The binder covered a surface built mainly from β-strands, with a few adjoining loops, on a DUF6265 family protein from Alphaproteobacteria. Charged, polar and aromatic side chains lay side by side there. All structures and outcomes below were computed, and none was measured by experiment.

Target sequence: MPRPRLLAYAAIAFLACPSAHAGDFDWLTGHWRSEQGSKVSEEMWTNGEGGVYFAVNRSLKDGKTGNFEFIRITTGPDAAYIAQPGGGTPVAFPLVEHSASSAVFLKPDHDYPQKISYVRDGNRLTATISKADGADATSWAWTLVEE

Starting nanobody sequence: QVQLVESGGGLVQAGGSLRLSCAASGNIRHIYDMGWYRQTPGSQRELVATIFISKHWGAGNTNYVDSVKGRFTISGDNAKNTVYLQMSSLKPEDTAVYYCNLDHYGFLEDSDEDYWGQGTQVTVSS

Here is the predicted structure of the unmutated complex.
Amino acid sequence: MPRPRLLAYAAIAFLACPSAHAGDFDWLTGHWRSEQGSKVSEEMWTNGEGGVYFAVNRSLKDGKTGNFEFIRITTGPDAAYIAQPGGGTPVAFPLVEHSASSAVFLKPDHDYPQKISYVRDGNRLTATISKADGADATSWAWTLVEE
Amino acid sequence: QVQLVESGGGLVQAGGSLRLSCAASGNIRHIYDMGWYRQTPGSQRELVATIFISKHWGAGNTNYVDSVKGRFTISGDNAKNTVYLQMSSLKPEDTAVYYCNLDHYGFLEDSDEDYWGQGTQVTVSS
């Protein structure tokens, strides 16, 4: 009795974690800023020298620091986005896909967010957090600061 | 849309205490700031205290203007979307209209999601 052969072999890739190489997130590097009246939102990213990209996210209102977050992206076989809201306990979101201008990180067992994505288009950077299925999404958009 | 309802203002003698409350309702996101500002006639609205709020991380970082440090405490109940300002050792200089503020950050556009209450009067008599 021949079995359906095509469907049985499509499952091999379920457990693969994407790898990332040094330089794969160089498109994030820079000072990203948005201003609205007295409110400022920023993300500042290092280059990936040494295999890790470091960043700070911060807000200002009326010249005073609001919230902040320390961030890093690690490369290699266990590439992840590691968030420390308010400088607190790290939460790691494994990389699930990336391109020359985008990245998606997923931790489905986290309460919220479960998904973090970045997309660069020219001098515009957009970050989105959501549930794993995209529900309850919140986004930020920044412009690259010229030096 | 977000609505903010302040309560707890009133008249108090110098050295006394008040507790302000601000309850937020409506389409409140998972991550936001809340705070208290105050204004006297002829002056700009000034920051009093802020608190970062996450429905997941809980209440976080606080900031205070120097003139209230050690006397005022901001706190939050993230399950109720409510913040409190505990005001102690009140001085006549604390007399003002106190406004609650809620800010959502994280927009695709340059839009401002900044919400304000109607204000509550605090009067400190000598």

Residues are numbered sequentially along each chain, not by an antibody scheme. Mutations were always in the nanobody, and each variant was built on and compared with the working design, the best so far.

## Variant 1: position 56

Mutating His56 to Tyr in CDR2 made the design rank better. The starting nanobody had no reliably predicted placement, so the histidine's contacts were unknown. Tyr56 rested against target Tyr112, where its larger ring plausibly offered more surface for aromatic contact. This became the working design.

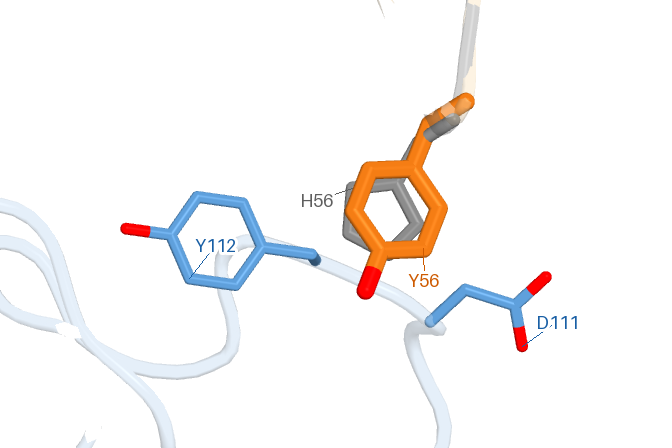
His56 to Tyr near target Asp111 and Tyr112, with the old side chain gray, the new one orange and target residues blue. These views use one predicted model apiece and draw its polar contacts as dashes; the text goes by what most predictions agree on, which may be fewer bonds.

## Variant 2: positions 29, 54 and 105

Arg29 to Lys (CDR1), Ser54 to Asn (CDR2) and Tyr105 to Met (CDR3) together ranked better. Tyr105 had only grazed target Asn67, Thr138 and Trp140, whereas the flexible methionine settled against Asn67. Position 29 lost a faint contact with target Thr138, and position 54 gained one with target Tyr112. Binder His30 also formed hydrogen bonds to target Tyr112, Asp136 and Thr138. No single mutation could be credited, and all three were kept.

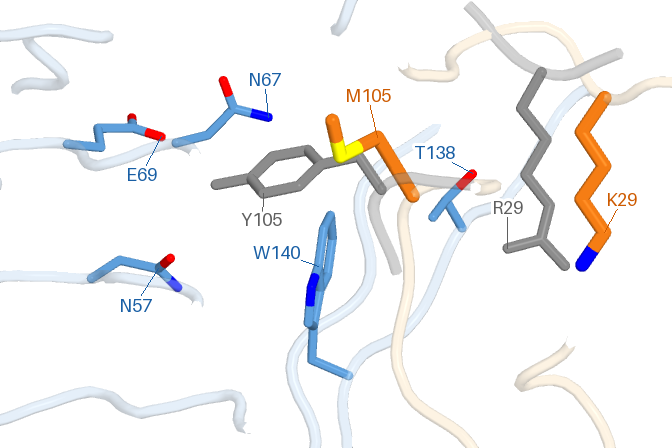
Tyr105 to Met and Arg29 to Lys, with target residues including Asn67, Thr138 and Trp140.

## Variant 3: positions 52, 55 and 111

With Phe52 to Trp and Lys55 to Arg in CDR2, plus Ser111 to Asn in CDR3, the design ranked worse. Trp52 made fuller contact with target Asn67 than phenylalanine had, Asn111 brushed target Gln36, and position 55 stayed unengaged. Binder His30 traded its recent hydrogen bonds for a different one to target Asp136, but these mixed changes did not clearly explain the decline. The set was dropped.

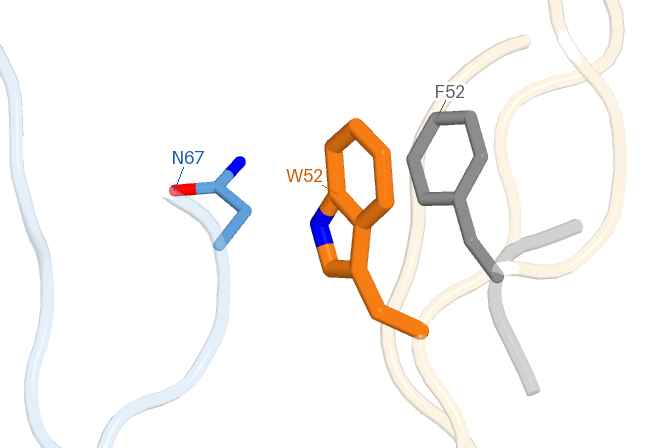
Phe52 to Trp beside target Asn67.

## Variant 4: positions 52 and 106

Pairing Phe52 to Trp with Gly106 to Asn in CDR3 ranked better. The binder shifted, and Trp52 again lay against target Asn67. Gly106 had merely skimmed target residues 138 to 140. Asn106 hydrogen-bonded to the backbone of target Ser139 and paired its own backbone with that of target Ala141, as neighboring strands do.

Binder Ile31 also met target Trp140, and binder Asp33 formed a salt bridge with target Lys61, while the His30 hydrogen bonds disappeared. Both mutations were carried forward.

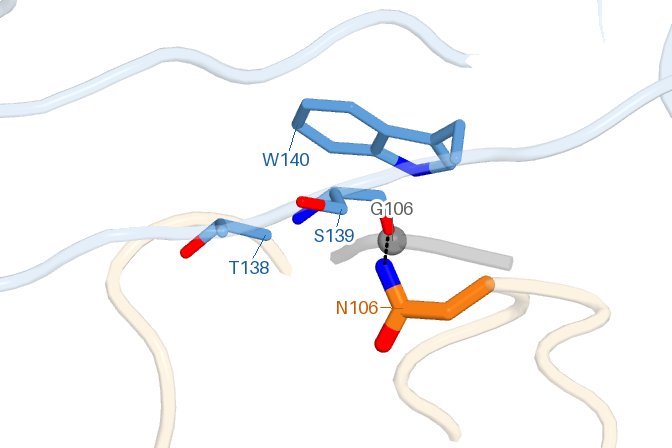
Gly106 to Asn beside target Thr138, Ser139 and Trp140.

## Variant 5: positions 56 and 107

Tyr56 to Phe, combined with Phe107 to Lys in CDR3, ranked far worse. Phe56 preserved the contacts with target Asp111 and Tyr112. Phe107, however, had covered target Ser34 to Gln36 and Lys39 to Ser41, with its backbone hydrogen-bonded to target Arg124. Lys107 gave all this up and only grazed target Ser139. A slender, positive side chain was probably a poor substitute for a flat ring among positive neighbors. Neither mutation was kept.

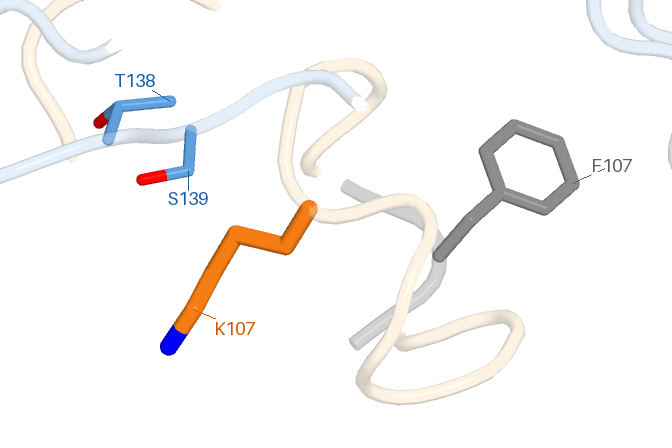
Phe107 to Lys near target Thr138 and Ser139, with the old binder laid onto the new pose.

## Variant 6: position 108

Leu108 to Val in CDR3 left the ranking about the same. Leucine had leaned on target Ser139, and valine touched both Ser139 and Trp140. Either aliphatic side chain apparently sufficed, and leucine stayed.

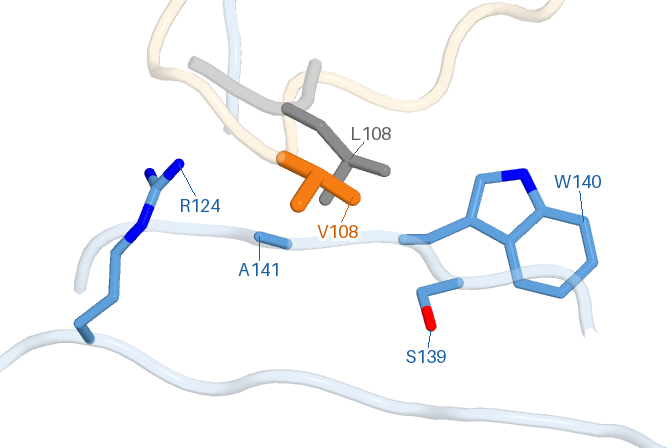
Leu108 to Val among target Arg124, Ser139, Trp140 and Ala141.

## Variant 7: position 106

Changing Asn106 to Met produced a variant that ranked worse. Methionine lay against target Thr138 but lost the hydrogen bonds to the backbone of target Ser139 and Ala141. A new bond from the backbone of binder Met105 to target Trp140 did not compensate. This isolated change suggested that asparagine's small polar amide helped align CDR3 with the strand, and Asn106 was retained.

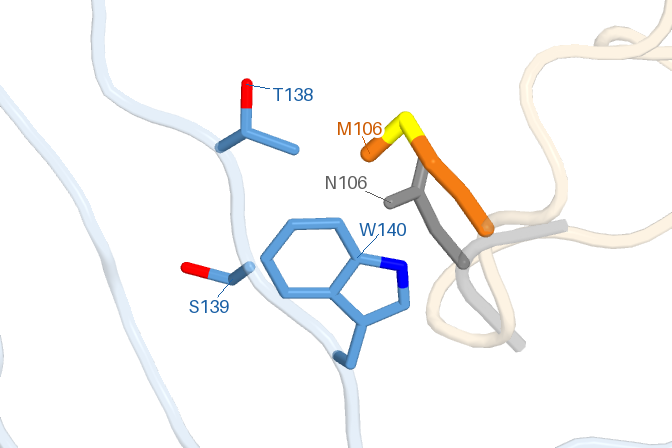
Asn106 to Met beside target Thr138, Ser139 and Trp140.

## Variant 8: position 112

The mutation Asp112 to Ala in CDR3 ranked better. The aspartate had made no lasting target contact, whereas the backbone of Ala112 hydrogen-bonded to target Gln36. Removing an unpartnered charge may have let the loop settle closer. Alanine entered the working design.

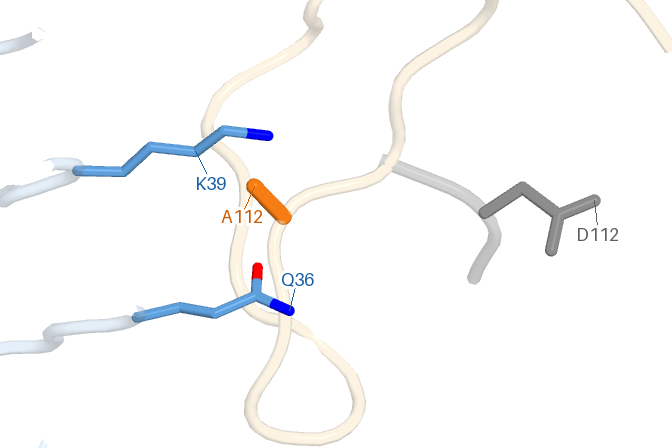
Asp112 to Ala near target Gln36 and Lys39, with the old binder laid onto the new pose.

## Variant 9: positions 107, 109 and 114

Phe107 to Tyr, Glu109 to Asn and Asp114 to Arg, all in CDR3, ranked far worse. Tyr107 slid away from target Ser34, Glu35 and Arg124 toward Ser139 and Trp140. Asn109 lost the glutamate's faint contact with target Arg124. Asp114 had formed a salt bridge with target Lys39, but Arg114 sat near target Lys61, a like charge. Both repulsion and the displaced ring could have contributed, and the set was discarded.

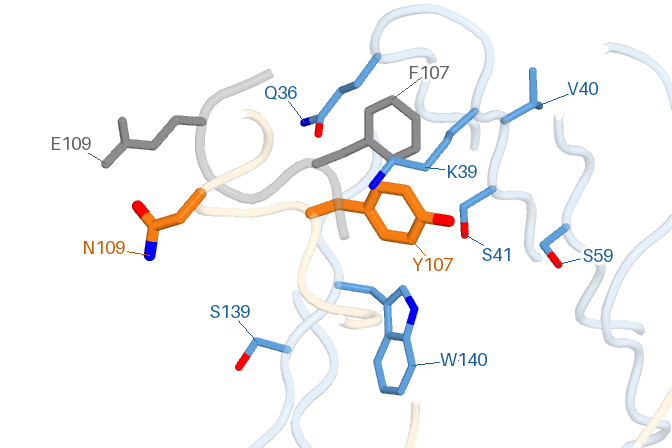
Phe107 to Tyr and Glu109 to Asn, with target residues including Gln36, Lys39, Ser41 and Trp140.

## Variant 10: positions 33, 55 and 111

The design ranked better with Asp33 to Ala in CDR1, Lys55 to Arg and Ser111 to Asn. Where serine had brushed target Gln36, Asn111 lay against it and formed a hydrogen bond, a natural pairing of amides. Ala33 surrendered the salt bridge to target Lys61, which binder Trp52 now contacted, and Arg55 remained unengaged.

All three were kept. Arg55 and Asn111 had also appeared in variant 3, so their value may have depended on the surrounding sequence.

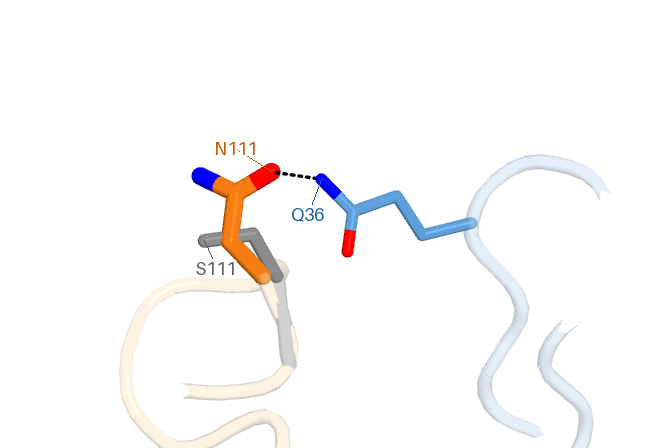
Ser111 to Asn beside target Gln36.

## Variant 11: positions 31, 52 and 106

Ile31 to Val in CDR1, Trp52 to Phe and Asn106 to Thr gave a far worse ranking. Val31 still touched target Trp140. Trp52 had spanned target Ser59, Lys61, Gly66 and Asn67, but the smaller ring reached only Lys61 and Gly66. Thr106, like methionine earlier, met target Thr138 and lost the backbone pairing with target Ala141. Either loss might have mattered, and none of the mutations was adopted.

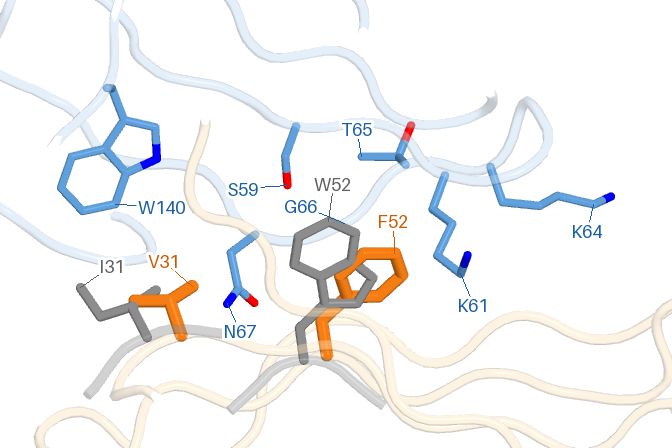
Trp52 to Phe and Ile31 to Val, with target residues including Ser59, Lys61, Gly66, Asn67 and Trp140.

## Variant 12: position 108

Leu108 to Val, tried on the updated working design, ranked about the same. Both residues contacted target Ser139 and Trp140 and bonded through their backbone to target Arg124, an interaction that needs no particular side chain. Leucine remained.

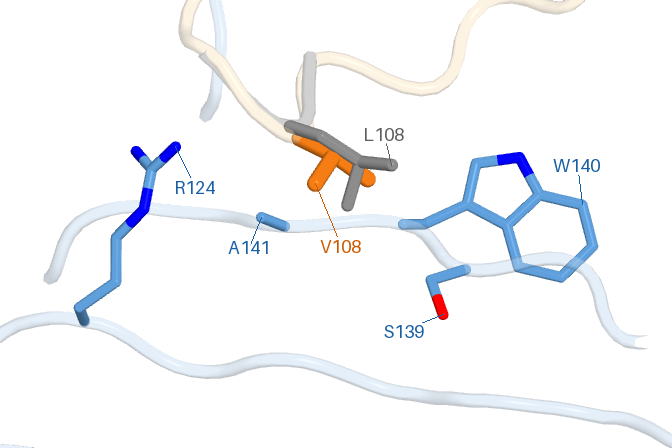
Leu108 to Val with target Arg124, Ser139, Trp140 and Ala141.

## Variant 13: positions 31, 56 and 107

Combining Ile31 to Leu, Tyr56 to Trp and Phe107 to Val ranked far worse. Position 31 moved from target Trp140 to Asn67, and Trp56 kept target Tyr112 but lost Asp111. Val107 only skimmed target Gln36 and Ser139, probably being too small to cover the phenylalanine's patch. Binder framework residues Tyr37 and Leu47 also let go of target Asp62. The working design stood.

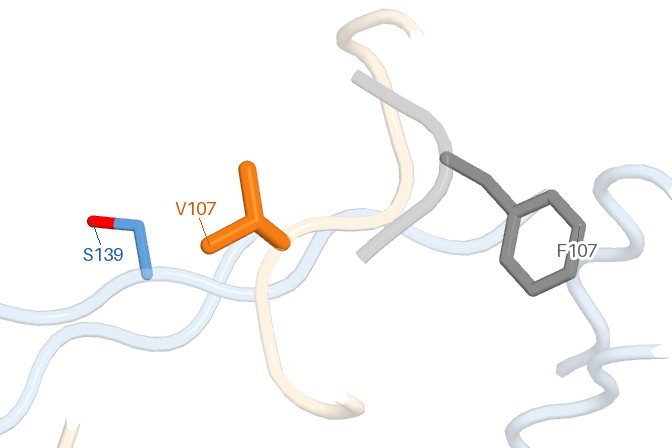
Phe107 to Val near target Ser139, with the old binder laid onto the new pose.

## Variant 14: positions 111 and 114

Asn111 to Thr together with Asp114 to Asn ranked far worse. Neither new residue held a target contact, so the hydrogen bond to target Gln36 and the salt bridge from position 114 to target Lys39 both vanished. Asparagine resembles aspartate in shape, which suggested that the charge mattered, although this pair could not separate the effects. Both were dropped.

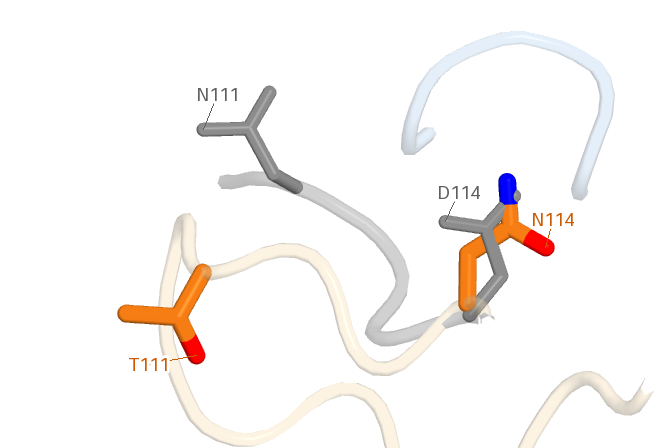
Asn111 to Thr and Asp114 to Asn, with the old binder laid onto the new pose and no target residue close enough to be drawn.

## Variant 15: position 111

Asn111 to Arg made no appreciable difference to the ranking. Arginine lost the hydrogen bond to target Gln36 and barely reached that residue. The bond therefore seemed dispensable, pointing toward Asp114 as the likelier cause of the decline in variant 14. Asparagine stayed.

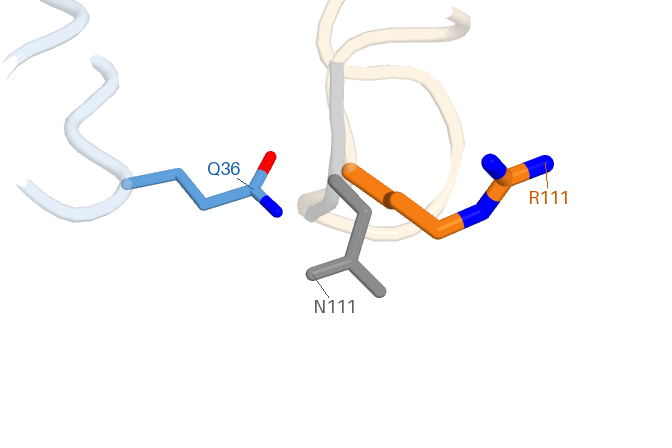
Asn111 to Arg beside target Gln36.

## What the predictions favored

The best design overall was variant 10, which ranked far better than the start and had a confidently predicted interface.

Final nanobody sequence: QVQLVESGGGLVQAGGSLRLSCAASGNIKHIYAMGWYRQTPGSQRELVATIWINRYWGAGNTNYVDSVKGRFTISGDNAKNTVYLQMSSLKPEDTAVYYCNLDHMNFLEDNAEDYWGQGTQVTVSS

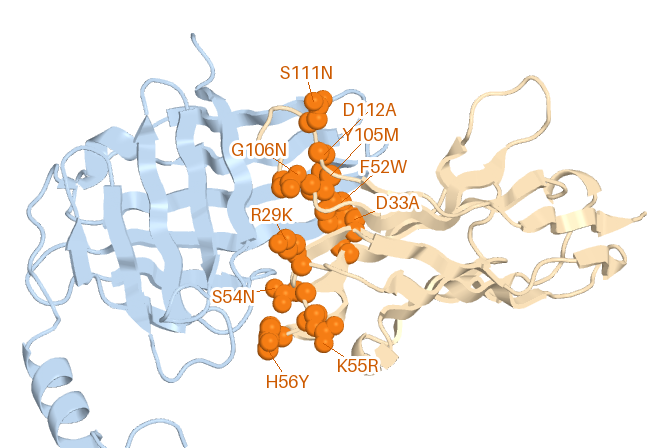
The final complex, with the target pale blue, the binder pale orange and side chains that differ from the start as orange spheres.

The predictions favored a CDR3 with phenylalanine at 107, covering the target strands around Gln36 and Lys39. Every variant replacing it ranked far worse, though always alongside other mutations. Single mutations supported asparagine over methionine at binder position 106, by target Ala141, and alanine over aspartate at 112. Binder position 108 accepted leucine or valine, and 111 accepted asparagine or arginine.

Acidic side chains appeared to suit the target's positive residues. In the final model, binder Asp103 paired with target Lys39 and Lys61, binder Asp110 with target Arg124, and binder Asp114 with target Lys39. The favored CDR2 was aromatic, with Trp52 across target Lys61 and Asn67 and Tyr56 against target Tyr112. Framework Tyr37 and Leu47 extended the interface to target Asp62.

For predicted binding, the changes to avoid were replacing Phe107 or Asn106, neutralizing or reversing the charge of Asp114 and, less certainly, shrinking Trp52.